# Side-chain replacements in a nanobody against bAvd

The target was the archaeal diversity-generating retroelement protein bAvd, possibly represented by a single domain.

Target sequence: MQDLKLFQKSYDFYEEVYPTLKNFPQSERFVMVQKIQDSFLEFISHIISARKASNTLHHLRKADRELEKTKIFFRLSRDLGFISSGQHENISEDLVELGKMLGGWIENEK

Starting nanobody, numbered sequentially along the chain: QVQLQESGGGLVQPGGSLRLSCAASGDISSIFFMGWYRQSPGKQRELVATIVNGDTAYHVYSVKGRFTISRENAKNAWYLQMNSLKPEDTGVYYCHAIDEDFEHSWGQGTQVTVSS

In silico complex, binder last:
């Protein structure tokens, strides 16, 4: 149940942030936008694998690393001017919430 | 942990050039973000340029086309080539690294002054 909630919130986050990514400069489509999409979709991929695999904790730790990379890429996007400080604040709040849910799951699997 | 040491700062006239160097020591194999920040008088430290995953360089708009970040793997160093310097580029420049444990490392800073 907690694993499904984390997946649903992660899906909702991506859907919500997608218009913001579309507003990045076109030159960033295969640079910064790609890095954000790759790291976040890898995070989701590991969340899915953690539900279905016998090595759950391994996948959760991988997901945690990809989520942290995603936070760094969005912070860098603010610093480079691709998103506003207000946009970054909202995105950061959502990513922190995902991190708290992931952290709770990791603790349960130890 | 990574230790960082900047060099190459100084006084230069507008339109001039400087090359900043950052030498890294310690567990440098774990670095995946490296870059330069600066702090102008009365302002917060701000990004200037960074290399992500050792392969993609980013420069903030105010320095794009004038500054170039680069890495030299054999010397465990990265550089900031600063051309067409302006008075607003004056500040303390810090090299910066983020390792695979997401720990930030900072140098002590090097002063760049652009003045007539």
């Amino acid at each position: 149940m907690q694993d499904l909630k984390l997946f649903q919130k992660s899906y909702d986050f991506y859907e919500e942030v997608y218009p913001t990514l579309k507003n990045f400069p076109q030159s960033e489509r295969f640079v910064m936008v790609q890095k954000i999409q790759d790291s976040f979709l890898e995070f989701i991929s590991h969340i899915i694998s953690a539900r279905k695999a016998s090595n759950t904790l391994h996948h959760l730790r991988k997901a945690d690393r990809e989520l942290e990379k995603t936070k760094i890429f969005f912070r860098l996007s603010r610093d480079l001017g691709f998103i506003s400080s207000g946009q970054h604040e909202n995105i950061s709040e959502d990513l922190v919430e995902l991190g708290k849910m992931l952290g709770g799951w990791i603790e349960n699997e130890k | 942990q990574v230790q960082l040491q900047e060099s190459g700062g100084g006084l230069v006239q507008p339109g001039g050039s400087l090359r900043l160097s950052c030498a890294a020591s310690g567990d440098i194999s774990s670095i995946f973000f490296m870059g330069w920040y600066r702090q102008s008088p009365g302002k917060q430290r701000e990004l200037v340029a960074t290399i992500v995953n050792g392969d993609t360089a980013y420069h903030v708009y105010s320095v794009k086309g004038r500054f170039t970040i680069s890495r030299e793997n054999a010397k465990n160093a990265w550089y900031l080539q600063m051309n067409s310097l302006k008075p607003e580029d004056t500040g303390v420049y810090y090299c910066h690294a983020i390792d695979e444990d997401f720990e930030h490392s900072w140098g002590q800073g090097t002063q760049v002054t652009v003045s007539s």

All structures and binding outcomes described here were predicted by computation rather than measured.

## F32V/T56G/F102N

The F32V/T56G/F102N variant was predicted to lose a great deal of affinity relative to its parent, the starting nanobody. In the parent, Phe32 of CDR1 lay against target Lys69, Thr56 of CDR2 grazed Val31 and Lys35, and Phe102 of CDR3 rested on Arg65, Glu68, Lys69 and Ile72. The variant could not be placed reliably on the target. Removing two aromatic rings probably cost buried surface, but no single replacement could be blamed. The parent was retained.

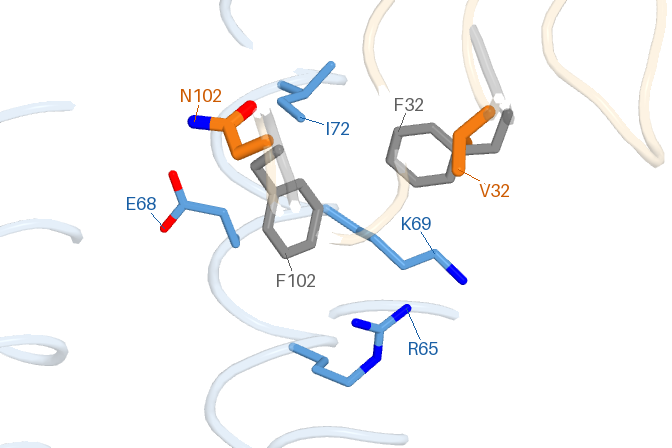
F32V and F102N laid onto the parent's pose, with old side chains in gray, new ones in orange, and target Arg65, Glu68, Lys69 and Ile72 in blue. Dashes in these pictures mark polar contacts in a single prediction; the discussion ignores those that don't recur across predictions.

## F102Y

F102Y, in CDR3, disfavored binding in the model. Tyr102 kept the packing against target Arg65 and Glu68 and formed a hydrogen bond to the Arg65 backbone, but it lost the contacts that phenylalanine had made with Lys69 and Ile72. Satisfying the added hydroxyl may have drawn the ring away from those side chains, a poor exchange for one polar interaction. Phe102 was kept.

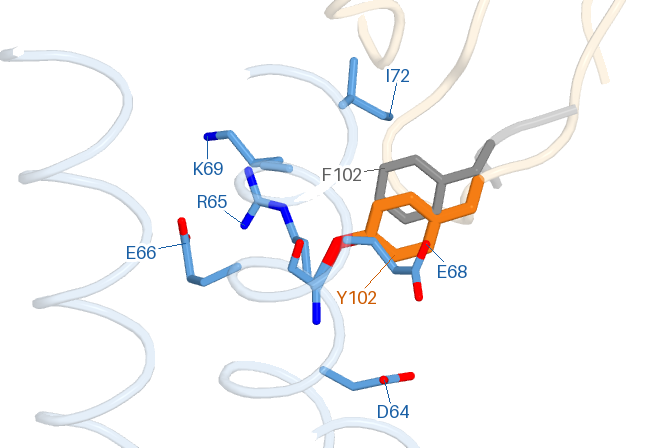
F102Y beside target Arg65, Glu68, Lys69 and Ile72.

## T50E

After T50E, the nanobody was predicted to hold the target far more loosely than the parent did. Thr50, in CDR2, had packed against target Leu76, whereas the variant yielded no dependable complex. A carboxylate is costly to strip of water, and a leucine offers nothing in return, so both the charge and the length of glutamate probably suited this site badly. Threonine stayed.

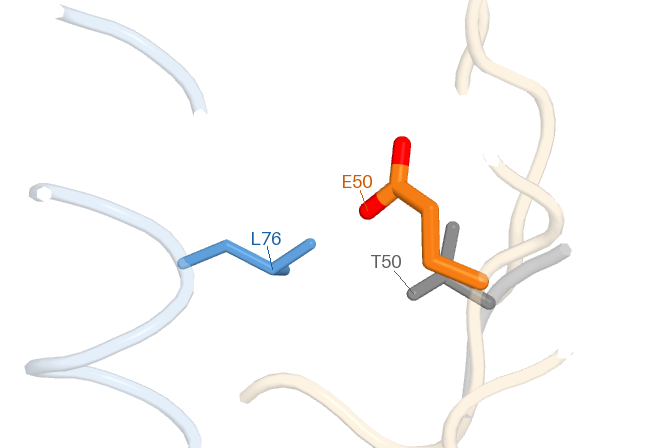
T50E next to target Leu76.

## D55S

In predicted binding, D55S and the parent were roughly equivalent. Asp55 of CDR2 had only brushed target Lys35, and Ser55 made no persistent contact. Although an aspartate near a lysine might suggest a useful charge pair, this one apparently contributed little. The replacement was not adopted.

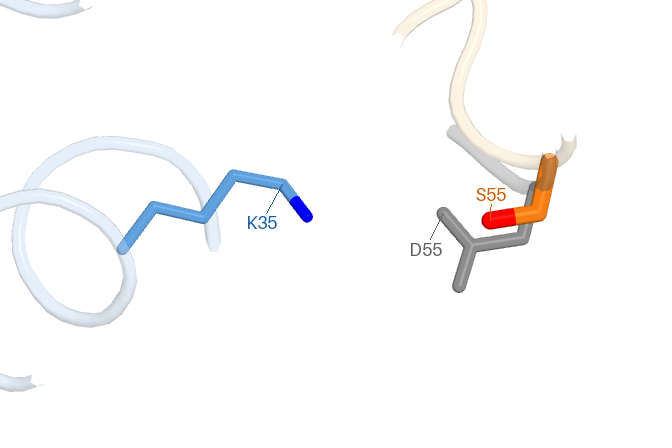
D55S near target Lys35.

## Y58L

With Y58L in place, predicted binding fell. Tyr58 of CDR2 had nestled among target Val31, Met32, Leu76 and Leu80 while hydrogen bonding to the Met32 backbone. The leucine variant had no well-defined position on the target. Leucine preserves hydrophobic character but lacks the reach, flat face and hydroxyl of tyrosine, which suggested that a nonpolar side chain alone was insufficient. The parent stood.

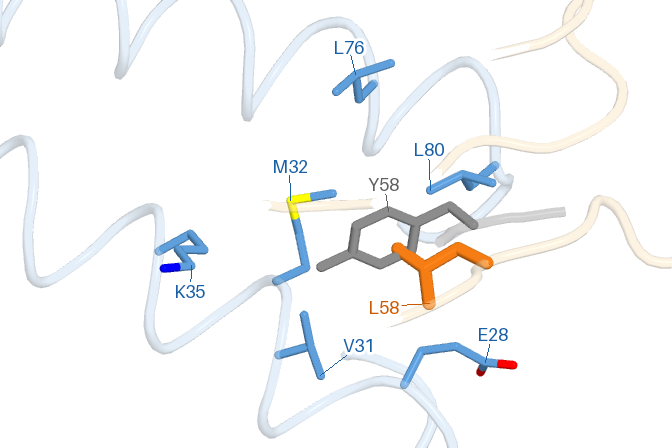
Y58L among target Val31, Met32, Leu76 and Leu80.

## D55E

When the nanobody carried D55E, its computed affinity held about steady. The longer acid did not turn the glancing contact with target Lys35 into a salt bridge, and it made no lasting contact at all. Elsewhere, nanobody Phe33, Leu47 and Val52 lost their packing against target Phe73, Leu80 and Lys35, respectively, without evident penalty. Position 55 thus appeared tolerant of both length and charge, and aspartate was left there.

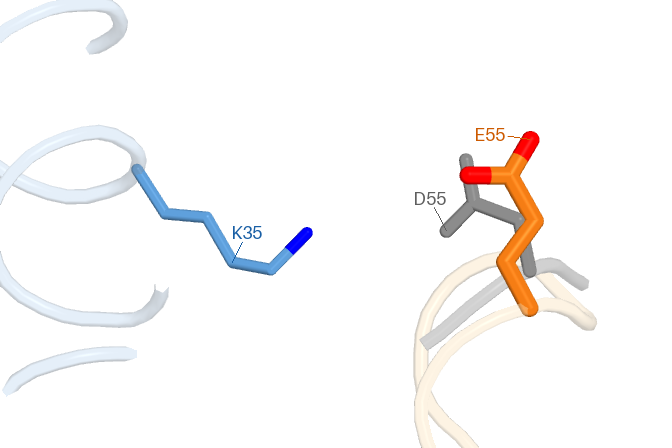
D55E near target Lys35.

## Y58I

The Y58I variant was predicted to lose much of the parent's affinity. No credible complex emerged once the tyrosine's packing on target Val31, Met32, Leu76 and Leu80 and its backbone hydrogen bond were removed. Isoleucine branches close to the main chain and, like leucine, probably could not span the patch covered by the ring. Tyr58 was retained.

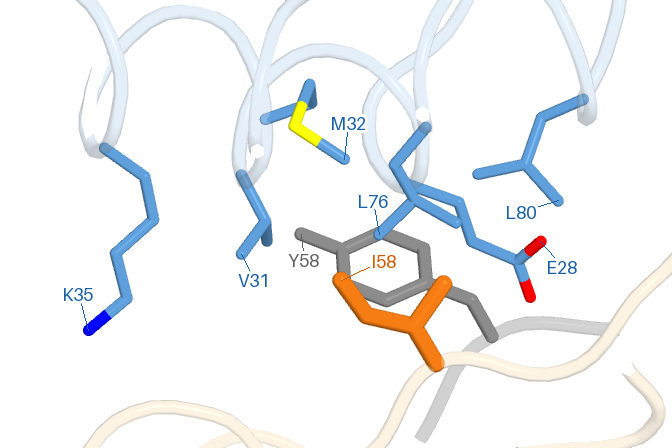
Y58I among target Val31, Met32, Leu76 and Leu80.

## F32D

F32D, in CDR1, favored binding in the model. Phe32 had leaned on target Lys69, while Asp32 made only slight contact with Arg65. Both target residues are positively charged, so an acid may have complemented this edge of the site better than a ring did. No salt bridge appeared, however, and the direct contacts did not account for the gain. This variant became the parent.

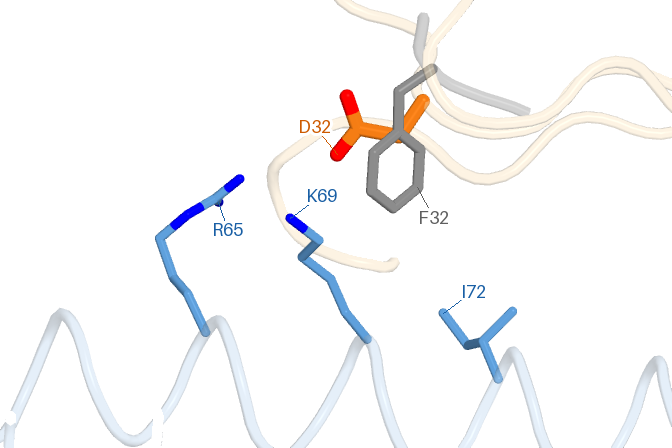
F32D with target Arg65, Lys69 and Ile72.

## V52I/N53K/T56I

After V52I/N53K/T56I, all in CDR2, the nanobody was expected to grip the target more tightly than the parent did. Val52 had packed on target Lys35 and Phe73, and Ile52 kept the packing on Lys35. Asn53 had skimmed Phe73, whereas Lys53 hydrogen bonded to Lys35 through its own backbone rather than its charged tip. Thr56 had packed against and hydrogen bonded to Lys35, while Ile56 settled on Val31, a natural nonpolar partner.

Nanobody Tyr58 also gained a hydrogen bond to target Glu28 and packing against Glu28 and Phe82. The loop as a whole may have seated itself better, although the individual contributions could not be separated. All three replacements were carried forward in the new parent.

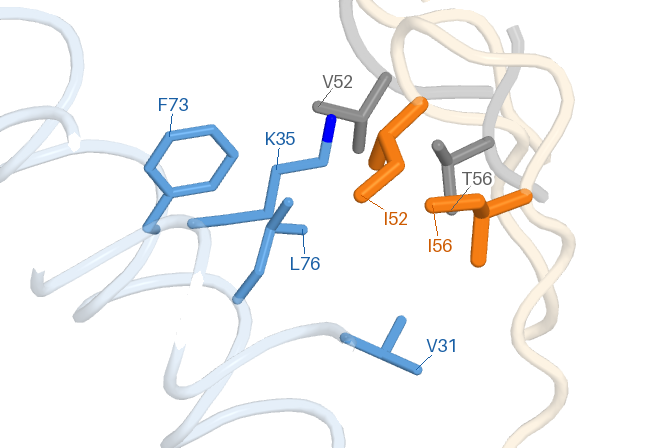
V52I and T56I with target Val31, Lys35, Phe73 and Leu76.

## Y58R

Against this parent, Y58R was much weaker in predicted binding. Arg58 formed a salt bridge with target Glu28 and still packed on Glu28, Val31 and Leu80. It gave up the tyrosine's packing on Met32 and Phe82, along with the hydrogen bond to the Met32 backbone. A charge pair at the rim apparently could not make up for poorer filling of a largely hydrophobic site. Tyrosine was kept.

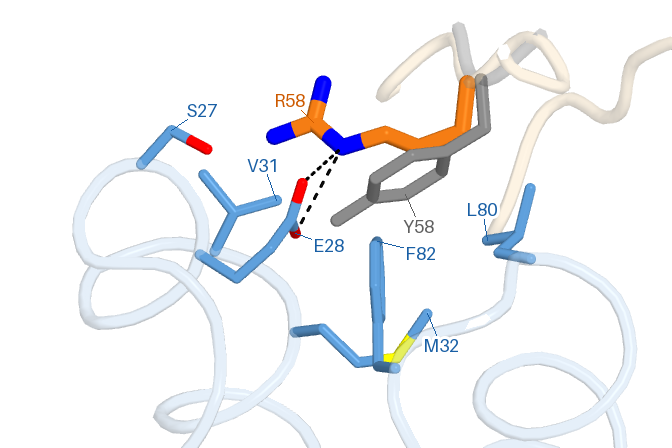
Y58R with target Glu28, Val31, Met32, Leu80 and Phe82.

## I98L

With I98L in CDR3, predicted binding fell sharply. Ile98 had packed against target Ile72, but the variant could not be positioned with confidence. The two side chains are isomers of similar hydrophobicity, so the loss pointed to shape. Branching at the beta carbon may have been needed to meet Ile72 or to support the loop's conformation. The parent was unchanged.

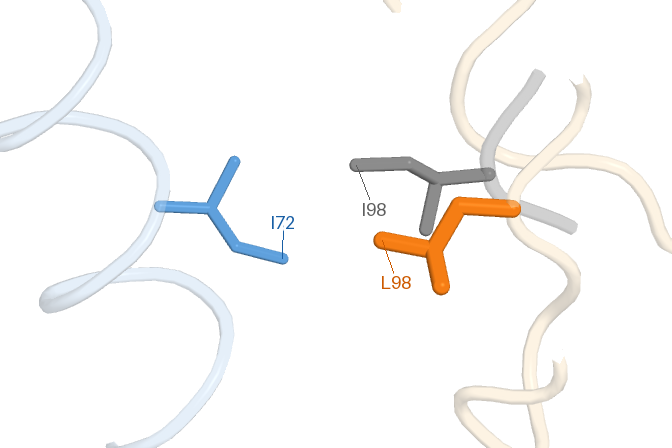
I98L beside target Ile72.

## Y58G

When the nanobody carried Y58G, its computed affinity dropped steeply, and no reliable complex was obtained. Glycine left no side chain to cover target Val31, Met32, Leu80 and Phe82 or to hydrogen bond with Glu28. It may also have made the backbone more flexible. The replacement was discarded.

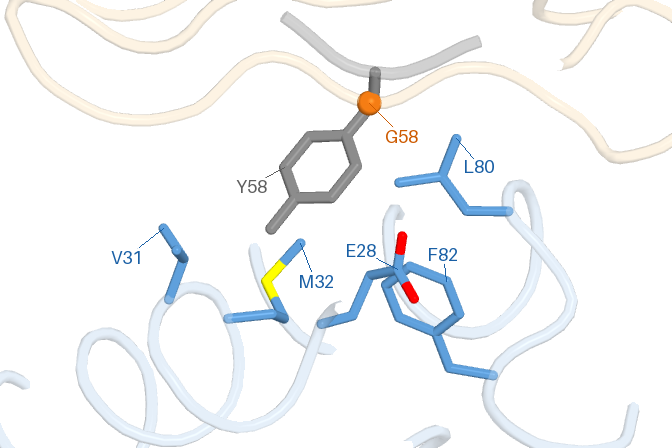
Y58G with target Glu28, Val31, Met32, Leu80 and Phe82.

## Y58T

The Y58T variant was also predicted to suffer a large loss of affinity, and its placement on the target was uncertain. Threonine retains a hydroxyl but holds it near the backbone, probably too far from target Glu28, and offers little surface to Met32, Leu80 or Phe82. Together, the variants at position 58 suggested a need for a large aromatic side chain. Tyr58 remained.

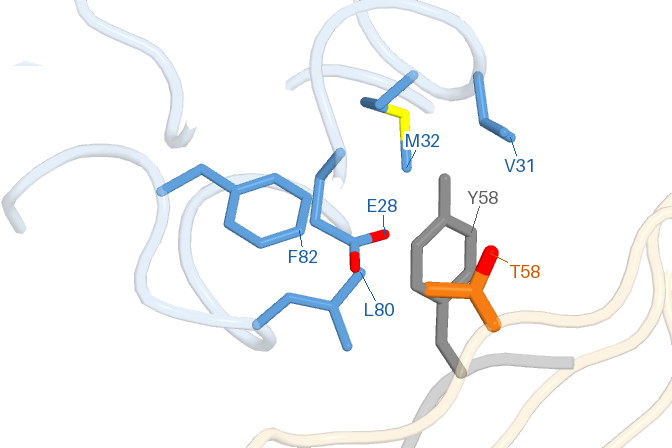
Y58T with target Glu28, Val31, Met32, Leu80 and Phe82.

## D101Q

D101Q, in CDR3, disfavored binding in the model. Aspartate and glutamine each made only marginal contact with target Arg65, so local packing did not explain the decline. Neutralizing the acid may have weakened a longer-range attraction to the arginine. The backbone hydrogen bond from nanobody Lys53 to target Lys35 also disappeared, hinting at a wider shift. Asp101 was kept.

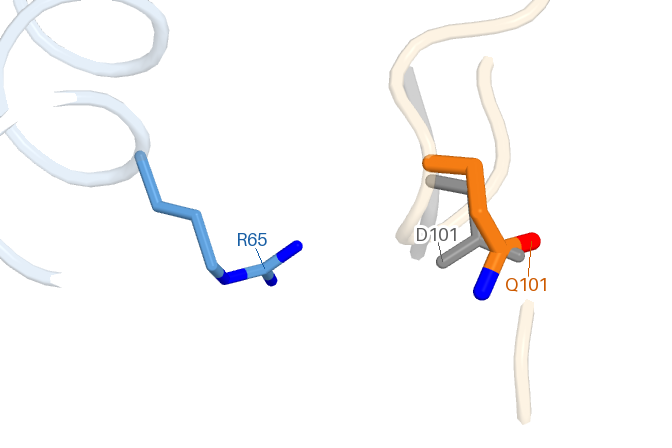
D101Q near target Arg65.

## A57K

After A57K, in CDR2, the nanobody was predicted to hold the target more tightly than the parent did. Neither alanine nor lysine made sustained contact with the target, and neighboring Tyr58 lost its hydrogen bond to the backbone of target Met32. The contacts therefore offered no explanation for the gain, which may have arisen indirectly through loop conformation or charge. This variant became the parent.

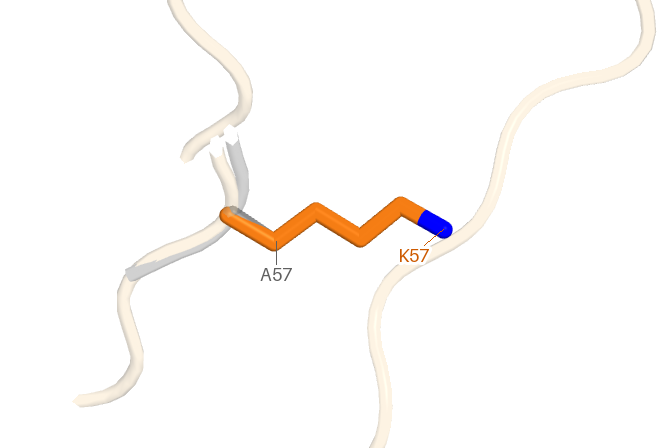
A57K, with no target residue close enough to be drawn.

## I52T/E100D/H104L

Compared with the parent, I52T/E100D/H104L was far weaker in predicted binding and gave no trustworthy complex. In the parent, Ile52 of CDR2 lightly touched target Met32, Lys35, Phe73 and Leu76. In CDR3, the backbone of Glu100 hydrogen bonded to Arg65, and His104 grazed Arg75. Threonine may have been too polar for its mostly hydrophobic surroundings, or the other replacements may have disturbed CDR3, but these effects could not be distinguished. None was adopted.

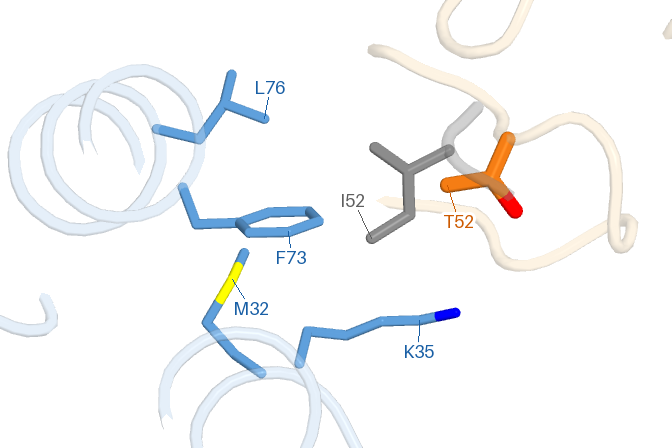
I52T laid onto the parent's pose, with target Met32, Lys35, Phe73 and Leu76.

## The resulting nanobody

The best design combined F32D/V52I/N53K/T56I/A57K. It was predicted to bind far better than the starting nanobody, and its interface was modeled with confidence.

Final sequence: QVQLQESGGGLVQPGGSLRLSCAASGDISSIDFMGWYRQSPGKQRELVATIIKGDIKYHVYSVKGRFTISRENAKNAWYLQMNSLKPEDTGVYYCHAIDEDFEHSWGQGTQVTVSS

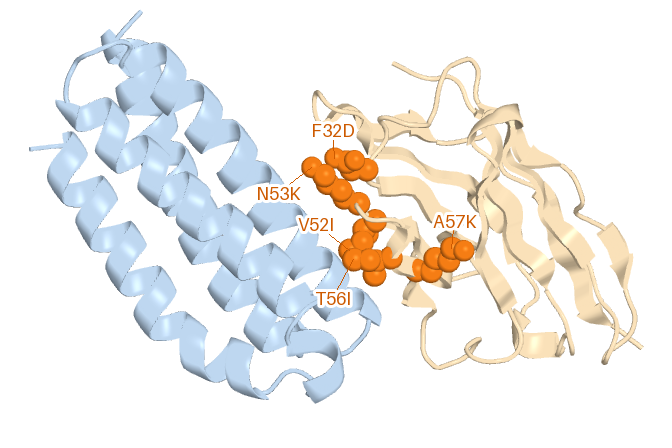
The final complex, with the target in pale blue, the nanobody in pale orange, and side chains that differ from the start as orange spheres.

## What the predictions favored against bAvd

The predictions favored close nonpolar packing on a mostly helical surface. Nanobody Tyr58 covered target Met32, Leu80 and the loop residue Phe82 and hydrogen bonded to Glu28, with Ile56 nearby on Val31. A second cluster centered on target Ile72, which met nanobody Phe33, Ile98 and Phe102. The preferred side chains were tyrosine at position 58, isoleucine at 98 and phenylalanine at 102. Phe33 also reached target Phe73 and Leu76, and framework Leu47 packed on Asp79 and Leu80, although neither position was varied.

Around this core, the backbones of nanobody Lys53 and Glu100 hydrogen bonded to target Lys35 and Arg65, respectively. The models preferred aspartate at positions 32 and 101, near Arg65, and lysine at 57 for reasons that remained unclear. Position 55 accepted each residue tried.

The changes to avoid were smaller or charged side chains at position 58, glutamate at 50 against target Leu76, and even the seemingly conservative I98L and F102Y. Where a new hydrogen bond or salt bridge came at the expense of aromatic packing, predicted binding was weaker.